# Tuning a nanobody against a bacterial STAS/SEC14 domain-containing protein

The target is a bacterial STAS/SEC14 domain-containing protein: MPISIDYDRKENVIYTKAEGVIKLDDIISYFSSAATSDLKKGYRVLADYSDAILELSNEDIYEMARRRKVMLDTDKKISIAVFCKEDLVFGLGRIYEALLDEDKYNVMIFRSQEEARKWLGV

The starting nanobody, numbered sequentially rather than by an antibody scheme, is: QVQLQESGGGLVQPGGSLRLSCAASGYTSSNSADNWVRQAPGEGREWVSGILLRDGNTYYADSVKGRFTIARDNVKNTLYLLMDSLKSDDTAVYYCARVNFFLIGFLFKIYWGQGTQVTVSS

Co-folded model of the target and the binder:
Amino acid sequence: MPISIDYDRKENVIYTKAEGVIKLDDIISYFSSAATSDLKKGYRVLADYSDAILELSNEDIYEMARRRKVMLDTDKKISIAVFCKEDLVFGLGRIYEALLDEDKYNVMIFRSQEEARKWLGV
Amino acid sequence: QVQLQESGGGLVQPGGSLRLSCAASGYTSSNSADNWVRQAPGEGREWVSGILLRDGNTYYADSVKGRFTIARDNVKNTLYLLMDSLKSDDTAVYYCARVNFFLIGFLFKIYWGQGTQVTVSS
Repeated sequence: MPISIDYDRKENVIYTKAEGVIKLDDIISYFSSAATSDLKKGYRVLADYSDAILELSNEDIYEMARRRKVMLDTDKKISIAVFCKEDLVFGLGRIYEALLDEDKYNVMIFRSQEEARKWLGV
Repeated sequence: QVQLQESGGGLVQPGGSLRLSCAASGYTSSNSADNWVRQAPGEGREWVSGILLRDGNTYYADSVKGRFTIARDNVKNTLYLLMDSLKSDDTAVYYCARVNFFLIGFLFKIYWGQGTQVTVSS
């Protein structure tokens, strides 16, 4: 499975590692797994995408349009730190942060896992 | 279908200026951004600048901030990169790229132009 999850109950942090080509179904499965976990209120996410390919294929785009409404709702503003190595992905991440900073998500993209941990407080 | 064609590359002396153009057509959404990305020989792709189509907000890599300006003419559907104070390490193939973000995680689709060569040498 290209996305693995490790929930630290003491720190209330989900550690996520993504490797290889990430498909729409992988993201949906990830959200389903997180939703069925017994997560404490106020959990945070540290996502390591340094070994992942986040660009969707044409097939994935077709599937997304067919599905219409994906698992996207959370009632809380949670903090999500994302670690990326590739400069292109990091640069696109800065635009993505702006798209999501509408009142719903607190997302920050980092080049360094150390800085991501500091920002997240872990 | 997205189509992108760059022009305006060339040879320029250090400290000089150049304007790149990208004729862009095809699908856009409120989550689309037009970008410049560069790649020097033997190096990875480096994100340079982006403009978010829904609000026109601009974003710059630290390496070019203050020297480069991204702009978009919505009537002509043309993306520009105005490059001032050029340095030898700005030498690269410059690609324009349309990126569609999908707000179900940090996932995207990139449509690339063919690239235009910029060479800064004394």

All structures and effects described here are computed predictions, not measurements.

## CDR2 and the far end of CDR3

Should L to F at binder position 52 be avoided? Yes, predicted binding drops sharply. In the starting design, our first parent, this CDR2 leucine rests against target L99. With phenylalanine, no reliable complex emerges, perhaps because the ring is too bulky for the space beside the target helix. L52 stays.

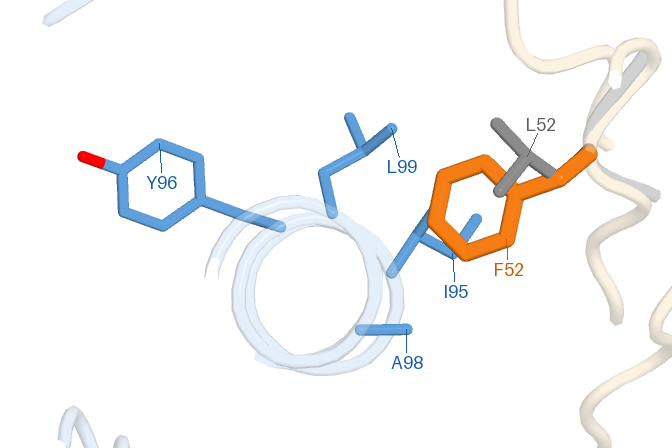
L to F at position 52, overlaid on the parent's pose, with the old side chain gray, the new one orange and target I95, Y96, A98 and L99 blue. These views use one predicted model apiece and draw its polar contacts as dashes; the description keeps to bonds found in a majority of the models.

What happens to binding if we introduce L to F at position 107? Predicted binding increases. This CDR3 leucine sits among target I22, I27, L54 and L56. Phenylalanine keeps all four neighbors and reaches target Y49, while binder K109 picks up target E55. The larger side chain probably fills this hydrophobic pocket more completely. This design becomes the parent.

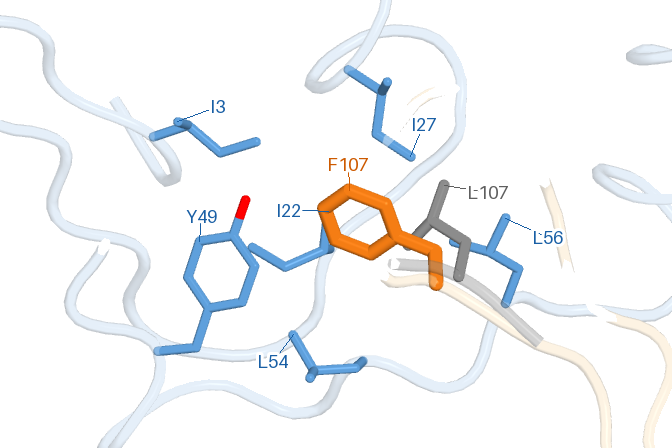
L to F at position 107, among target I22, I27, Y49, L54 and L56.

Does I to F at position 110 leave affinity intact? No, predicted affinity drops. Either CDR3 residue lies against target E55 and makes a backbone hydrogen bond to it, and the ring adds target L88 and L92. However, binder W47 loses its backbone hydrogen bond to target D87, even as a possible repulsion between binder E46 and that aspartate disappears. The ring may nudge the framework out of place, so extra contacts need not mean a better fit. I110 stays.

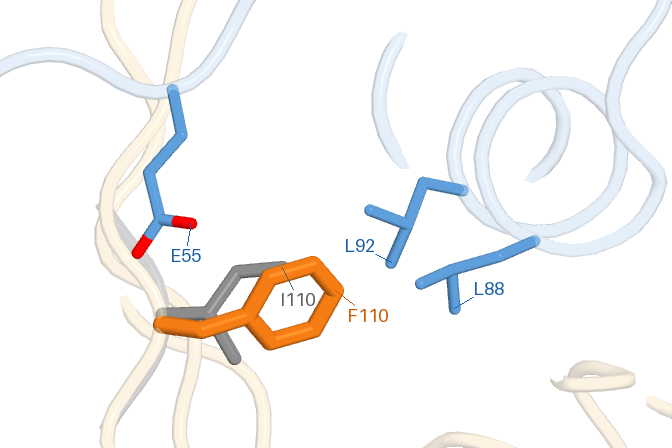
I to F at position 110, beside target E55, L88 and L92.

## CDR1 and CDR2 near target L99

Is S to E at position 30 a gain, a loss or a wash? It is a predicted wash. Serine and glutamate both merely graze target L99 from CDR1, so the new charge seems to have little to act on. The parent keeps S30.

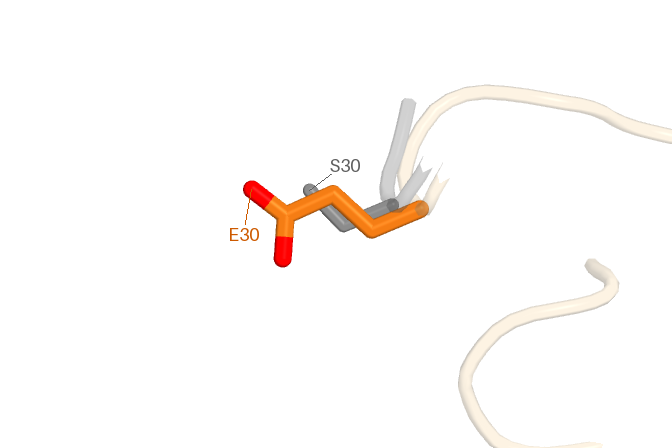
S to E at position 30, with no target residue near enough to draw.

Is L to I at position 52 a mutation to avoid? Not necessarily; it is predicted to be neutral. Isoleucine holds target L99 and adds I95. Elsewhere, binder F106 gains a contact while binder A33, W47 and F107 each give one up. An aliphatic side chain of the same size apparently fits where a ring does not. The parent is unchanged.

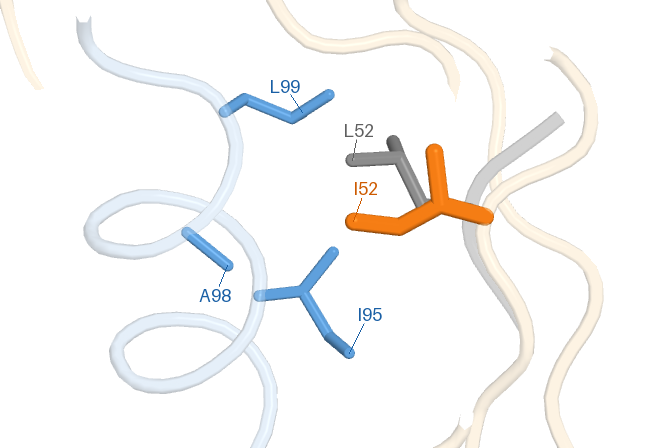
L to I at position 52, next to target I95, A98 and L99.

## The middle of CDR3

Suppose we make I to Y at position 104: how does binding respond? It is predicted to strengthen. The parent's isoleucine touches target F31, whereas tyrosine spans target F31, M64 and M71. Aromatic rings pair well with phenylalanine and methionine, which may outweigh binder R45 losing touch with target L88. Y104 joins F107 in the new parent.

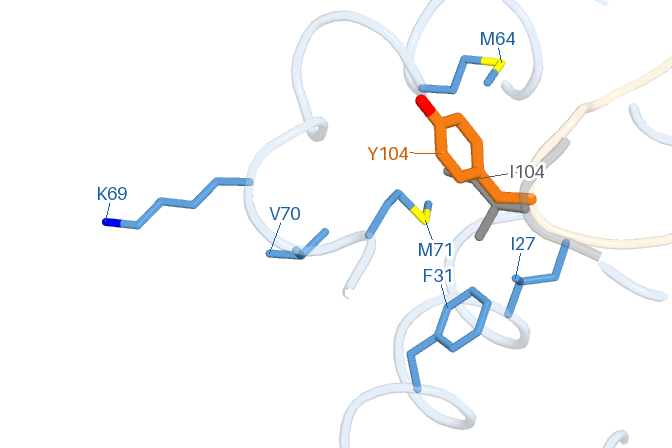
I to Y at position 104, with target F31, M64, K69 and M71 nearby.

Does affinity survive the reversal, F to L at position 107? No, predicted affinity falls steeply. Leucine still meets target I27, Y49 and L54 but lets go of I22 and L56. Binder F102 and Y104 also shed contacts, though R45 and L103 gain some. Since target Y49 stays in reach, the ring's advantage likely comes from filling the whole pocket. F107 stays.

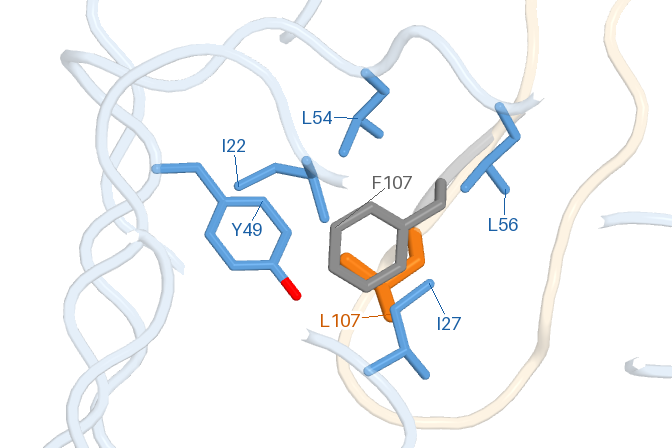
F to L at position 107, among target I22, I27, Y49, L54 and L56.

## Around target L99 and E55

What about R to G at position 54: gain, loss or wash? It is a large predicted loss. This CDR2 arginine only brushes target L99 in the parent, yet the glycine design cannot be placed on the target with confidence. So light a contact does not explain the result, although the arginine does hydrogen-bond to the backbone of target L99 in the starting design. R54 stays.

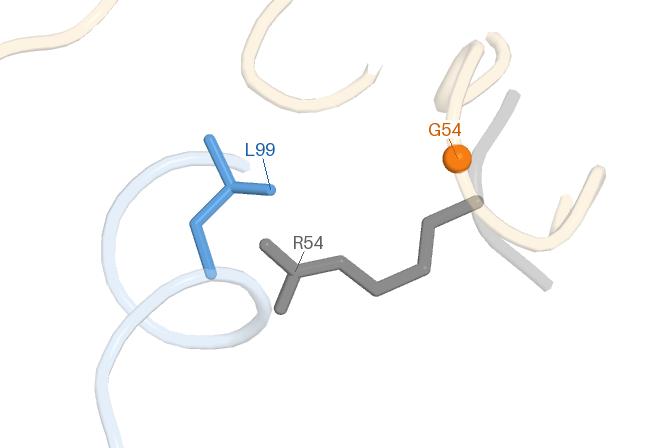
R to G at position 54, near target L99.

Should we steer clear of F to I at position 101? Yes, modelled binding is far weaker. The CDR3 ring covers target L92, I95, Y96 and L99 along one face of a helix, and without it no dependable binding arrangement appears. Isoleucine is also hydrophobic but probably too small to span that surface. F101 stays.

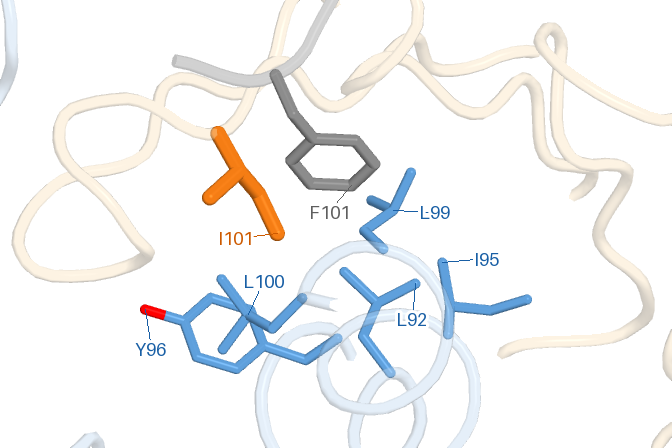
F to I at position 101, against target L92, I95, Y96 and L99.

If we introduce L to I at position 103, what becomes of binding? Predicted binding stays put. Leucine leans on target L99, while isoleucine only skims target Y96 and L100. Trading a firm contact for faint ones costs little, suggesting that this CDR3 side chain bears little load. The parent keeps L103.

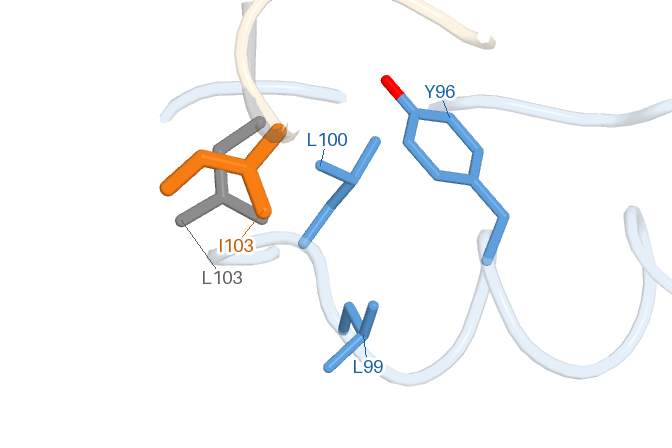
L to I at position 103, beside target Y96, L99 and L100.

Does R to V at position 54 preserve affinity? No, predicted affinity drops a long way. The parent's light touch on target L99 gives way to a complex too uncertain to interpret. Valine restricts the backbone much more than glycine, so added flexibility alone is unlikely to explain both results. The mutation is discarded.

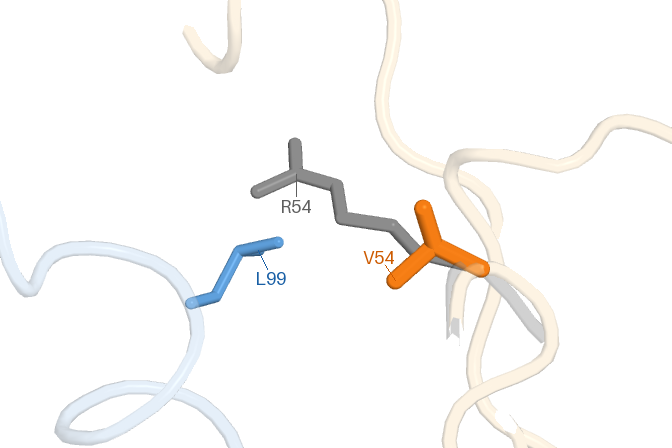
R to V at position 54, overlaid on the parent's pose near target L99.

Would you call I to R at position 110 a gain, a loss or a wash? The prediction is a heavy loss. Because isoleucine lies against target E55, arginine might seem to offer a salt bridge, but no credible complex results. Together with the phenylalanine design, this suggests the site prefers a compact hydrophobic residue. I110 remains.

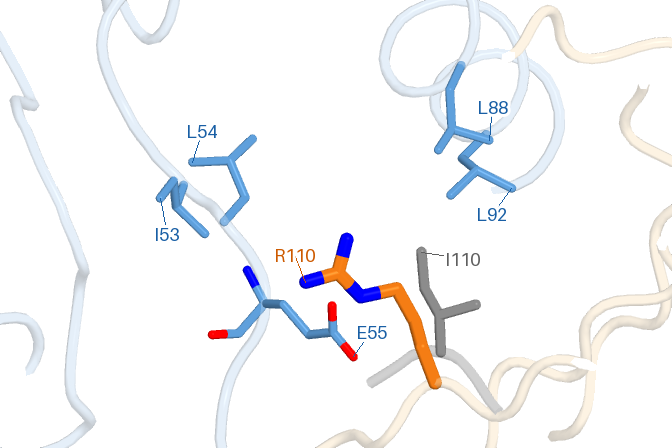
I to R at position 110, overlaid on the parent's pose beside target L54, E55, L88 and L92.

## The target's L92 helix and L54 loop

Is V to F at position 99 best avoided? Yes, predicted binding weakens greatly. This valine near the base of CDR3 sits on target L92. Phenylalanine also reaches target I95, but the nanobody shifts: binder W47 leaves target L88, and binder Y59 leaves target I95. The ring probably acts as a wedge, and new contacts, including a salt bridge from binder R45 to target E86, do not appear to compensate. V99 stays.

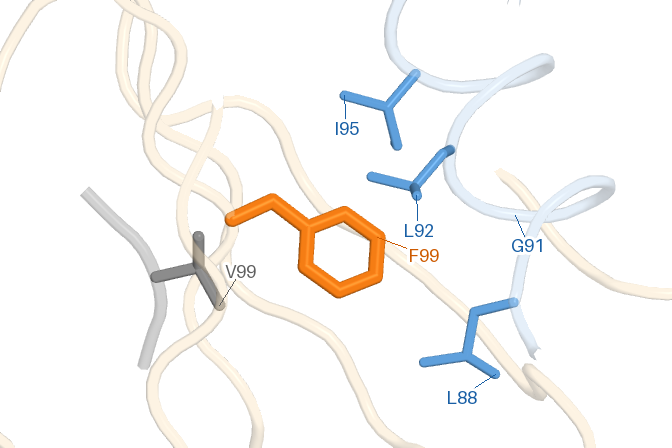
V to F at position 99, facing target L88, G91, L92 and I95.

What does F to Y at position 108 do to binding? Computed binding holds steady. Both CDR3 residues form backbone-to-backbone hydrogen bonds with target L54 and L56 and rest on target L54 and L92. Tyrosine adds a contact with target E55, but the shared ring and backbone pairing seem to do the work. The parent keeps F108.

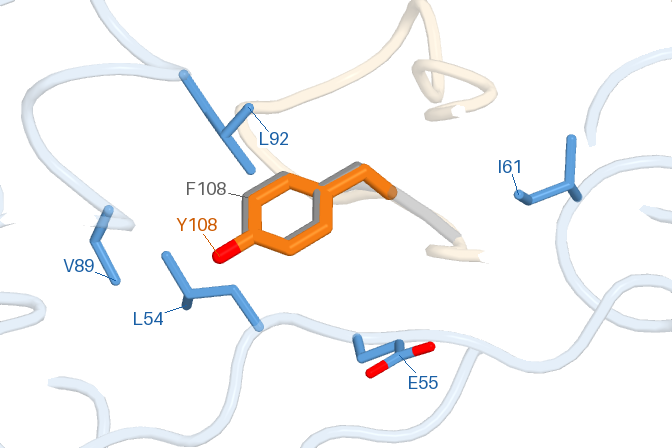
F to Y at position 108, with target L54, E55 and L92.

Is affinity intact after R to I at position 54? No, it is predicted to fall sharply. Isoleucine might look like a natural partner for target L99, which arginine scarcely touches, but the design finds no convincing placement. Glycine, valine and isoleucine all lack arginine's reach, charge and side-chain hydrogen bonding, and any of these could matter. R54 is retained.

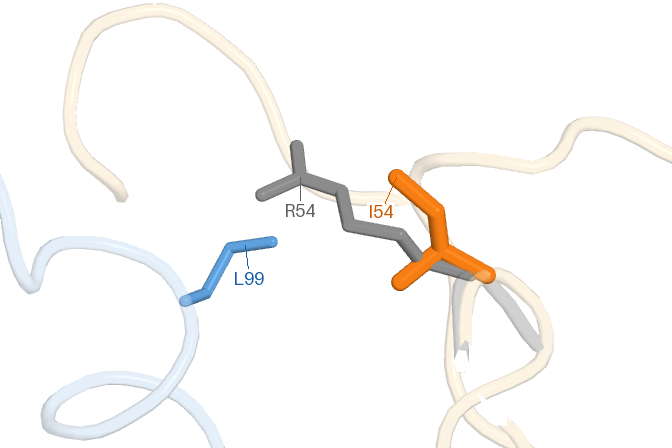
R to I at position 54, overlaid on the parent's pose next to target L99.

## The hydrophobic surfaces around CDR3

A quick check on F to V at position 106: gain, loss or wash? It is a major predicted loss. The ring nestles among target Y49, L54, V89, L92, G93, Y96 and I109, with a backbone hydrogen bond to Y96. Valine yields no trustworthy complex, probably because it leaves much of this pocket empty. F106 stays.

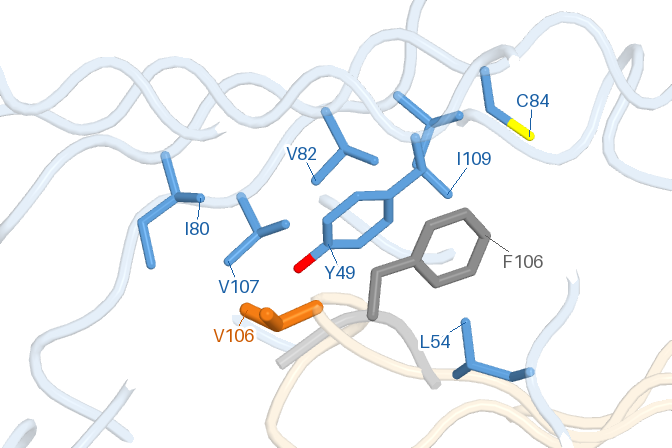
F to V at position 106, with target Y49, L54, V82, C84 and I109.

Should F to M at position 102 be avoided? No, it boosts predicted binding. Phenylalanine touches target L24, I27, L56 and M64, while methionine settles against target I61 and M64. Binder Y104 leaves target M64 but gains target Y105 and a backbone hydrogen bond to target R68, and binder K109 reaches target N58. The flexible methionine may let the surrounding loop seat itself better. This mutation is kept.

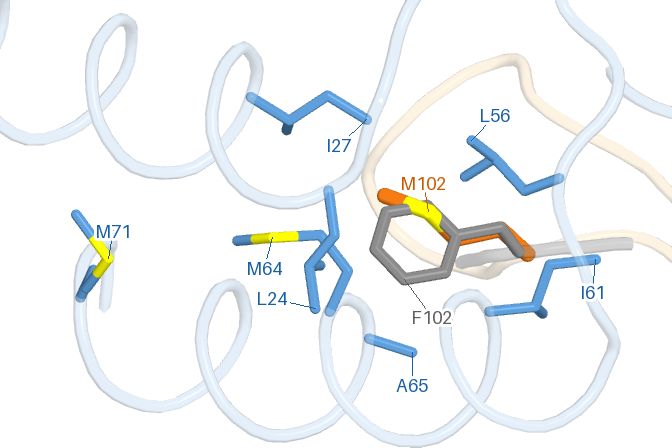
F to M at position 102, among target L24, I27, L56, I61 and M64.

## The interface as a whole

The best design combines F to M at position 102, I to Y at position 104 and L to F at position 107. It has a confidently modelled interface and is predicted to bind far better than the starting nanobody.

Its sequence is: QVQLQESGGGLVQPGGSLRLSCAASGYTSSNSADNWVRQAPGEGREWVSGILLRDGNTYYADSVKGRFTIARDNVKNTLYLLMDSLKSDDTAVYYCARVNFMLYGFFFKIYWGQGTQVTVSS

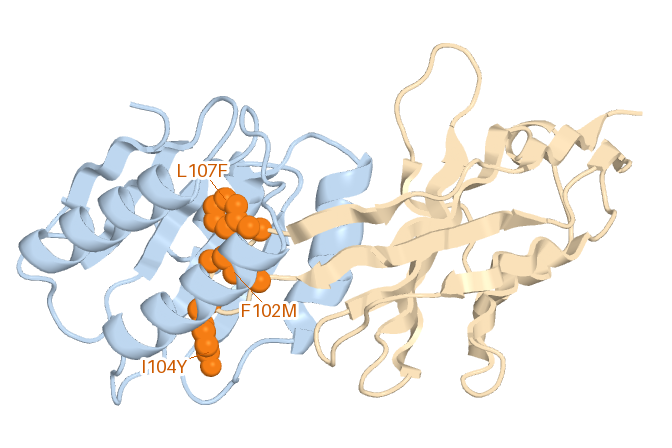
The final complex, with the target pale blue, the binder pale orange and the mutated side chains as orange spheres.

Against this target, the predictions favor a hydrophobic CDR3 with each side chain sized to its site. Binder positions 101, 106 and 107 do best with phenylalanine, covering the target's helix face and filling the nearby pockets. Position 104 favors tyrosine over isoleucine, and 102 favors flexible methionine over phenylalanine. Position 108 pairs with the target's backbone as either phenylalanine or tyrosine, while 52 and 103 accept leucine or isoleucine.

The predictions also favor keeping binder R54, which hydrogen-bonds to the backbone of target A98 and L99 in the final complex. They argue against shrinking the rings at binder positions 101, 106 and 107, putting phenylalanine at 52, 99 or 110, or placing arginine at 110 merely because a target glutamate lies close by.